Client: Which surface of the target, a DUF3592 domain-containing protein from an unclassified Flavobacterium, does this nanobody cover?

The target is: MINKLILKEAQILNFLYLMFILGSLYAVYRGTHRQDYLKQNCEFTIGRAFEYTGTGGNNGFVAYKYFVNGSIYKGDVRRNFEKASPLGKYYVLKYSKIKPEISEIYLNEEVTDSGKIVKAGFKYQKE

The starting binder is: QVKLQQSGGGLVQPGGSLRLSCAASESISKFLVVGWYRQAPGNQRELVATISVFGSTKYADSVKGRFTISRDNAKNTVYLQMNNLEPGDTAVYYCNLLGAYGTTSTVHYWGQGTQVTVSS

Predicted structure:
């Protein structure tokens, strides 16, 4: 005969397991959906790397910013410790026209043309 | 799939010039980088020149000052002007478009290749 307390614990465990499964499925869906936004209805612009960020004290990410239709957006990209600092420099960036907060910066493709940097919305400073 | 049609190769004497063209079936403004590679017999394919979507250029050291890459977005065409050609420039030249699809996915699209021969 199953104790009412034991049955309650099994129901709670089943609910928690279901929530974990649903959470995992949602995470996969979001990851796939982000890639679709960058494959379709996307556009190139220019981003500026401005800060190392991250947890655990090693600052494993590079924060960057960009403009879309006059609004500022931010993102991050994993730091490459084997390369020179990208901070203060401008790079090619791809963003979703549908969800402009979804972006990808290309730190191998520096932009130095001041006219294009200004057209992208930056207050270009030569120094 | 984007399709690339190359033209402009051939046989030339040392010191001569050639202009390579590569016409794309899609807008080249959709690609992160467009450029040219070359492969001589027995060698690996090597980068010659690239131009980014915003116009930044990169050149192999062996061609700097002699070769000029350019693009015409309206014609969906990338060009390589090759001046002061040397026998060492003899190779099959390939145009290349680099598509960026997601965080780590990049895809190269290659032209059919065109022979450039510099004979003394």
């Amino acid at each position: 005969m199953i104790n009412k307390l034991i049955l309650k614990e099994a129901q709670i465990l089943n609910f928690l397991y279901l929530m974990f499964i649903l959470g995992s499925l949602y995470a996969v869906y979001r990851g796939t959906h982000r890639q679709d936004y960058l494959k379709q209805n996307c556009e190139f612009t220019i981003g500026r790397a401005f800060e190392y960020t991250g947890t655990g004290g090693n600052n494993g990410f590079v924060a960057y910013k960009y403009f879309v239709n006059g609004s500022i957006y931010k993102g991050d990209v994993r730091r490459n410790f084997e390369k020179a600092s990208p901070l203060g420099k401008y790079y090619v960036l791809k963003y979703s026209k549908i969800k402009p907060e979804i972006s990808e910066i290309y730190l191998n493709e520096e932009v130095t043309d001041s006219g294009k940097i200004v057209k992208a919305g930056f207050k270009y400073q030569k120094e | 799939q984007v399709k690339l049609q190359q033209s402009g190769g051939g046989l030339v004497q040392p010191g001569g010039s050639l202009r390579l063209s590569c016409a794309a079936s899609e807008s080249i403004s959709k690609f992160l980088v467009v450029g040219w590679y070359r492969q001589a017999p027995g060698n690996q394919r090597e980068l010659v020149a690239t131009i980014s979507v915003f116009g930044s250029t990169k050149y192999a050291d062996s061609v700097k000052g002699r070769f000029t890459i350019s693009r015409d977005n309206a014609k969906n065409t990338v060009y390589l002007q090759m001046n002061n050609l040397e026998p060492g420039d003899t190779a099959v030249y390939y145009c290349n478009l680099l598509g960026a699809y997601g965080t780590t996915s990049t895809v190269h699209y290659w032209g059919q290749g065109t022979q450039v021969t510099v004979s003394s």

Consultant: It covers a patch of strands bearing the target's Phe44, Val92 and Tyr106, the adjoining loop around Glu109, and helical lysines Lys39 and Lys116. All structures and binding changes here are computed, not measured. Numbering is sequential along each chain, with no antibody scheme.

Client: The first design changes the binder's lysine 30 to valine, valine 33 to histidine and alanine 100 to aspartate. Is the effect on affinity positive, negative or null?

Consultant: Strongly negative, as predicted, so the parent sequence stays. In CDR1, Val30 meets target Cys42 and His33 adds a hydrogen bond to target Glu109. In CDR3, Asp100 bonds to target Tyr106 but brings its charge near target Glu104. Meanwhile, CDR2 loses contacts with the target's Asn108, Glu110 and Val111. Repulsion may contribute, but no single replacement can be blamed.

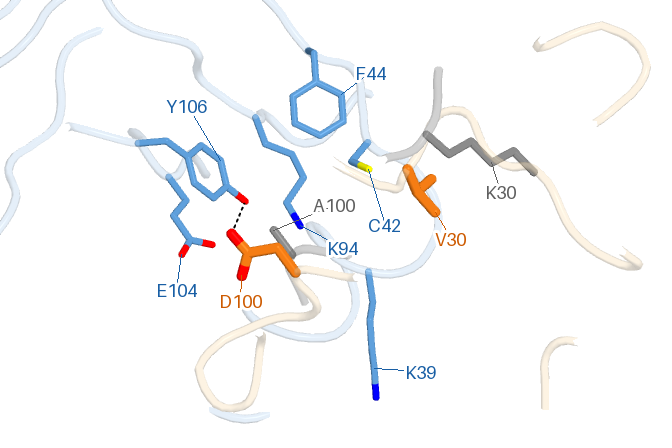
Alanine 100 to aspartate and lysine 30 to valine, with old side chains gray, new ones orange, and target residues including Cys42, Glu104 and Tyr106 blue. Only one of the repeated predictions is pictured each time, with dashes for its possible hydrogen bonds; the text counts only contacts that most of the models share.

Client: Does the glycine 99 to phenylalanine design lose affinity?

Consultant: No, it gains predicted affinity and becomes the parent sequence. Gly99 in CDR3 has no stable partner, whereas Phe99 rests against target Lys39, and binder Tyr101 now also reaches target Gln35. Replacing a flexible glycine may steady the loop, so the ring's own contact need not be the cause.

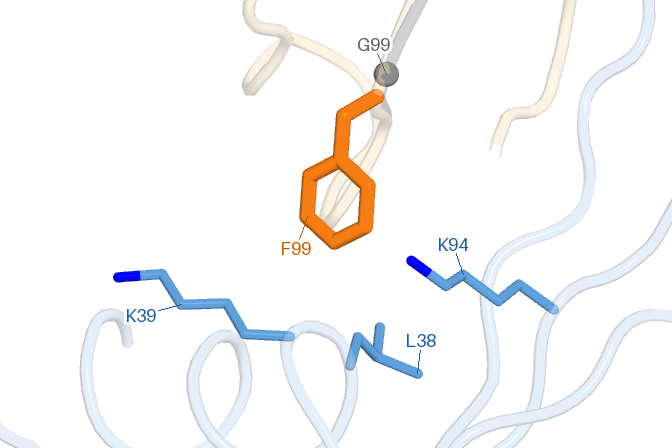
Glycine 99 to phenylalanine, with target Leu38, Lys39 and Lys94.

Client: Does valine 107 to glutamate make this a weaker binder?

Consultant: No, a stronger one in the model, and the replacement is carried forward. Neither side chain at this CDR3 position keeps contact with the target, so the contacts don't explain the gain.

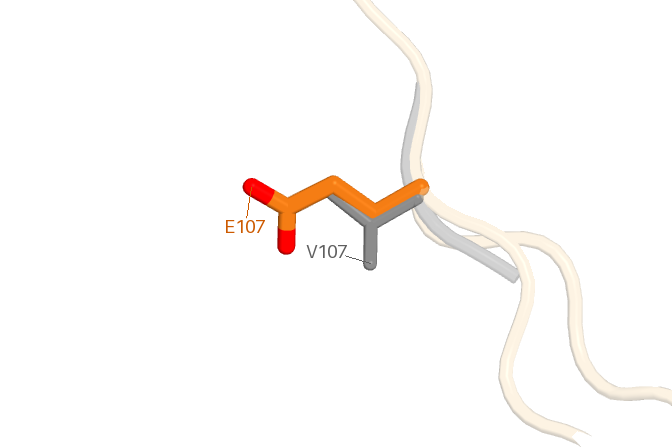
Valine 107 to glutamate, with no target residue near enough to draw.

Client: What is the effect of serine 52 to asparagine, serine 56 to asparagine and threonine 103 to serine together?

Consultant: Positive for predicted affinity, and all three join the parent sequence. In CDR2, Ser52 only grazes the target, while Asn52 sits against its Val92 and hydrogen-bonds to Glu109 and the Glu110 backbone. Asn56 trades serine's bond to that backbone for packing against target Glu110 and Val111 and bonds to Thr112. In CDR3, Ser103 keeps the backbone bond to target Glu104 but lacks threonine's side-chain bond. The longer amides plausibly reach the target's polar loop better, though the credit belongs to the set.

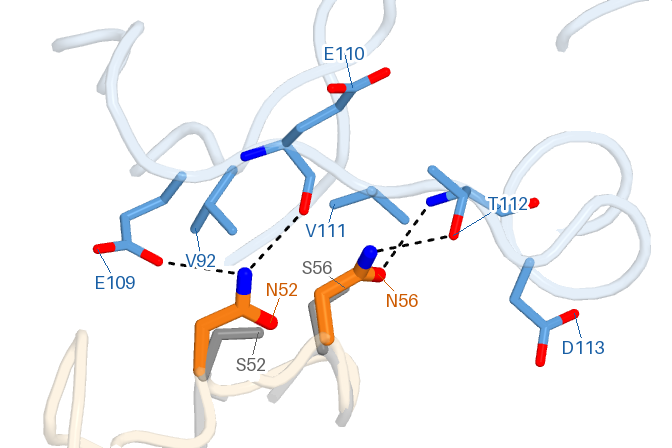
Serine 52 to asparagine and serine 56 to asparagine, with target Val92 and Glu109 through Asp113.

Client: Does serine 103 to isoleucine cost affinity?

Consultant: No, computed affinity is about the same, and the parent sequence keeps serine. Ile103 leans against target Glu104 in place of the backbone hydrogen bond, suggesting that bond is dispensable.

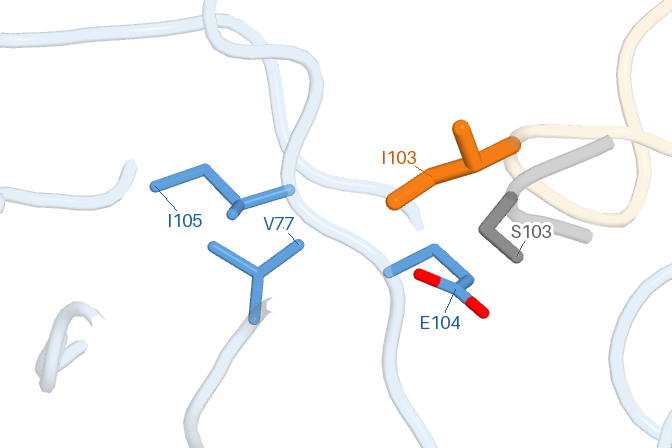
Serine 103 to isoleucine, with target Val77, Glu104 and Ile105.

Client: Does alanine 100 to glutamate weaken binding?

Consultant: Yes, predicted binding is weaker, so alanine stays. Both residues make a backbone hydrogen bond to target Lys94 and lie against Tyr106, so no lost contact explains it. A longer, charged side chain may be harder to accommodate there.

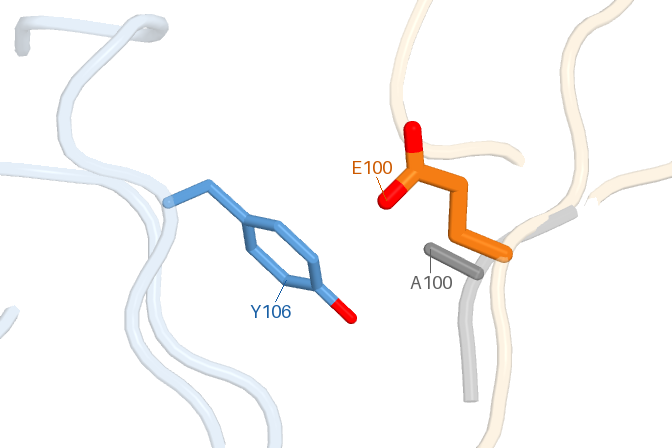
Alanine 100 to glutamate, with target Tyr106.

Client: How do lysine 30 to valine, phenylalanine 54 to tryptophan and glycine 102 to asparagine affect affinity?

Consultant: The predicted effect is strongly negative, and none is kept. The model cannot place this binder reliably, leaving no new contacts to interpret. In the parent sequence, Lys30 and Gly102 only skim the target, but Phe54 in CDR2 nestles among its Phe44, Thr45, Ile46, Val92, Val111 and Lys116. Tryptophan may overfill that site, though the other replacements could also be responsible.

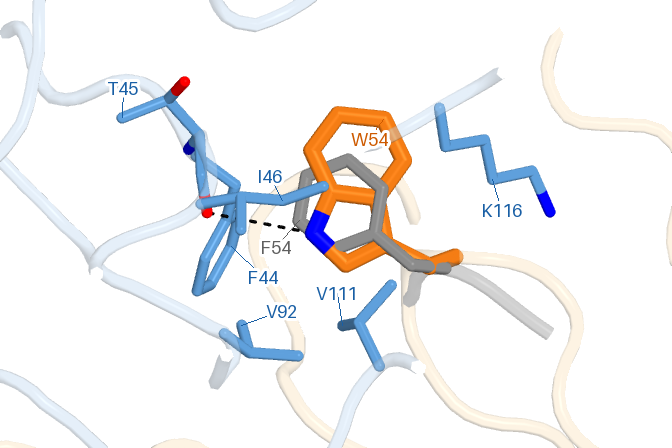
Phenylalanine 54 to tryptophan, with target residues including Phe44, Ile46, Val92 and Val111.

Client: Does the leucine 32 to phenylalanine design lose affinity?

Consultant: Yes, a large loss is predicted, and leucine stays. Leu32 in CDR1 fits among the target's Phe44, Val92, Tyr106 and Glu109, whereas with Phe32 no trustworthy binding arrangement emerges. Both are hydrophobic, so the likely problem is the ring's size and shape.

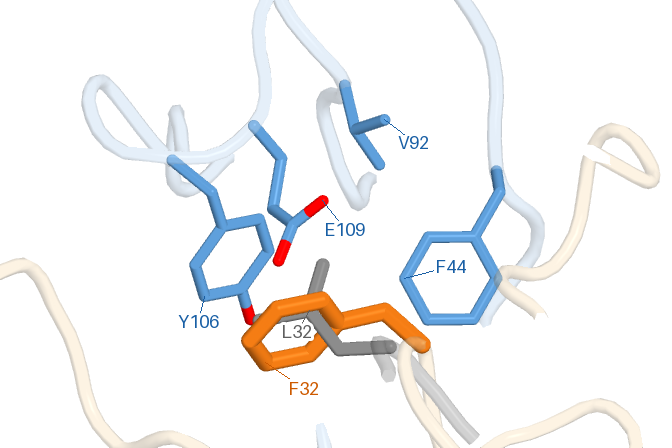
Leucine 32 to phenylalanine, with target Phe44, Val92, Tyr106 and Glu109.

Client: Does tyrosine 101 to tryptophan make a weaker binder?

Consultant: No, modelled binding is essentially unchanged, and tyrosine stays. Either CDR3 ring covers the target's helical Gln35, Leu38 and Lys39, so this spot seems to have room for a larger aromatic. Binder Gly102 gains a backbone bond to target Tyr106, without evident benefit.

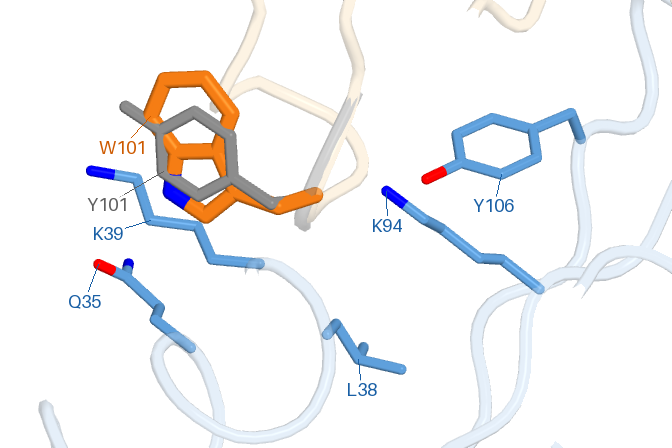
Tyrosine 101 to tryptophan, with target Gln35, Leu38, Lys39, Lys94 and Tyr106.

Client: Is serine 105 to tyrosine positive, negative or null for affinity?

Consultant: Null in the prediction, so the parent sequence stands. Ser105 in CDR3 hydrogen-bonds to target Gln35, while Tyr105 finds no lasting partner. Binder Ser103 also loses its bond to target Glu104. Neither bond appears essential.

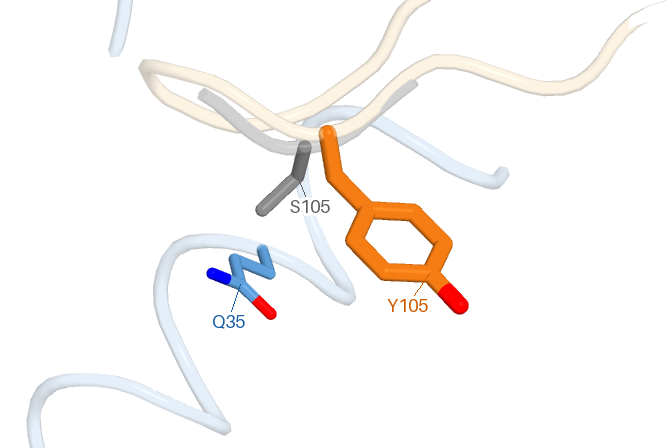
Serine 105 to tyrosine, with target Gln35.

Client: Is affinity lost with alanine 100 to glutamine, glycine 102 to serine and serine 105 to glycine?

Consultant: Yes, predicted affinity falls, and these CDR3 replacements are dropped. Gln100 keeps alanine's contacts and adds a backbone bond to target Tyr106. Ser102, like glycine, only brushes the target, and Gly105 gives up the bond to target Gln35. The cause isn't isolated, but alongside the aspartate and glutamate designs, this suggests position 100 prefers a small residue.

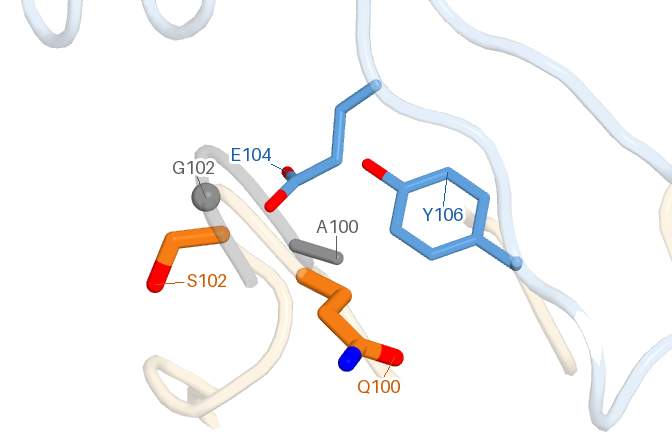
Alanine 100 to glutamine and glycine 102 to serine, with target Glu104 and Tyr106.

Client: Does phenylalanine 99 to glutamate weaken the binder?

Consultant: No, expected binding is about the same, and phenylalanine stays. Glu99 loses the packing against target Lys39, and binder Ser103 loses its bond to target Glu104. That fits the idea that the earlier gain comes more from replacing glycine than from adding a ring.

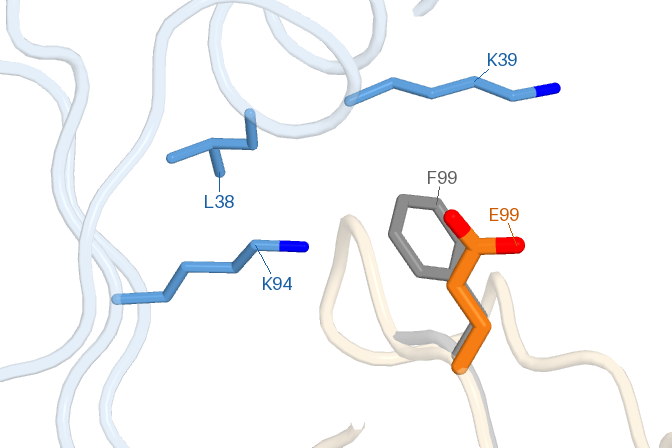
Phenylalanine 99 to glutamate, with target Leu38, Lys39 and Lys94.

Client: Which way does lysine 30 to glutamate move affinity, if at all?

Consultant: The computed effect is null, and lysine stays. Either CDR1 residue hardly reaches target Phe44, so this position probably lies too far out for its charge to matter.

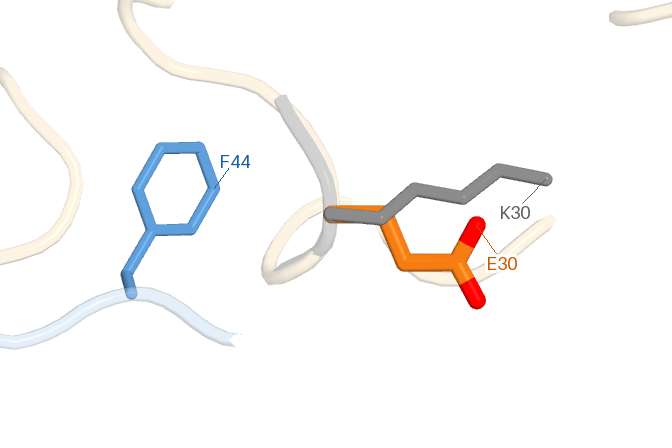
Lysine 30 to glutamate, with target Phe44.

Client: Does the serine 105 to asparagine design lose affinity?

Consultant: No, predicted affinity is preserved, and the parent sequence is unchanged. Asn105 drops the hydrogen bond to target Gln35 and forms nothing stable instead, again suggesting that bond adds little.

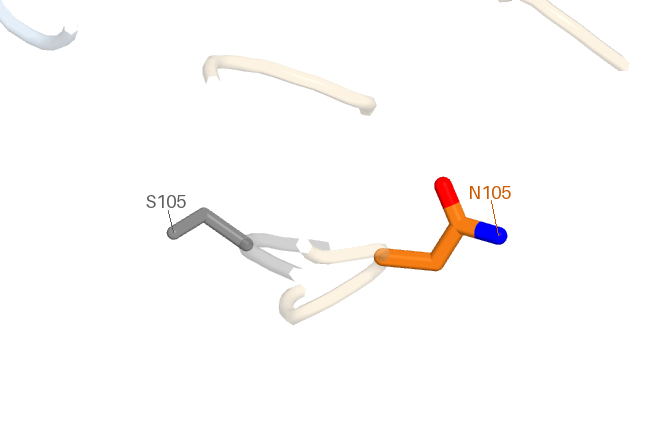
Serine 105 to asparagine, with the old binder laid onto the new pose and no target residue near enough to draw.

Client: Does serine 105 to leucine make binding weaker?

Consultant: No, it is much the same in the model, and serine stays. Leu105 packs against target Gln35 instead of hydrogen-bonding to it. This position seems to accept polar and nonpolar side chains alike.

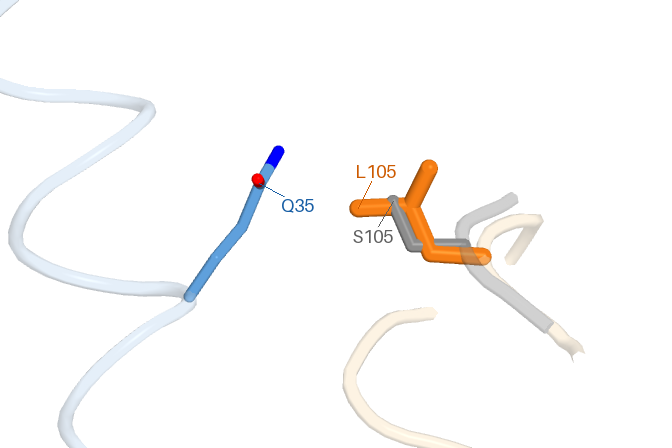
Serine 105 to leucine, with target Gln35.

Client: Is the effect of asparagine 52 to isoleucine positive, negative or null?

Consultant: Strongly negative for predicted affinity, so asparagine stays. Isoleucine's side chain cannot make the hydrogen bonds to target Glu109 and Glu110, and it scarcely meets Val92. Other binder residues lose packing too: Val33 with target Glu109, Phe54 with target Val111, and Asn56 with target Glu110. Asn52 therefore seems to hold its neighbours against the target's loop.

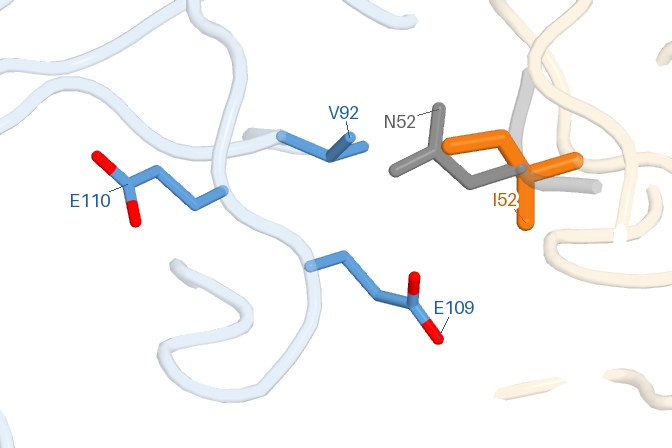
Asparagine 52 to isoleucine, with target Val92, Glu109 and Glu110.

Client: Which design is best overall?

Consultant: The one combining serine 52 to asparagine, serine 56 to asparagine, glycine 99 to phenylalanine, threonine 103 to serine and valine 107 to glutamate. It is predicted to bind far better than the start, with a confidently modelled interface.

Its sequence is: QVKLQQSGGGLVQPGGSLRLSCAASESISKFLVVGWYRQAPGNQRELVATINVFGNTKYADSVKGRFTISRDNAKNTVYLQMNNLEPGDTAVYYCNLLFAYGSTSTEHYWGQGTQVTVSS

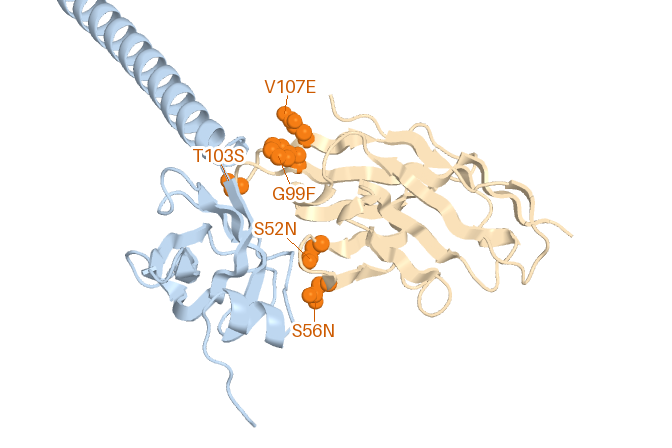
The whole final complex, with the target pale blue, the binder pale orange and side chains that differ from the start as orange spheres.

Client: What does this target want from a binder?

Consultant: The predictions favor closely fitted hydrophobic residues, the binder's Leu32, Val53 and Phe54, over the target's Phe44 and Val92. Beside them, they favor polar partners for the target's acidic loop: binder Asn52 for hydrogen bonds, accompanied by Asn56 and by Lys58, which forms a salt bridge with target Glu109. In CDR3, they favor a small alanine at 100, probably something other than glycine at 99, and glutamate at 107 for reasons the contacts don't reveal. Tyrosine and tryptophan serve equally at 101, and binder positions 30, 103 and 105 tolerate the single replacements tried.

They argue against phenylalanine at 32, isoleucine at 52 and glutamate at 100. Less certainly, since those replacements come with others, they also discourage aspartate or glutamine at 100 and tryptophan at 54.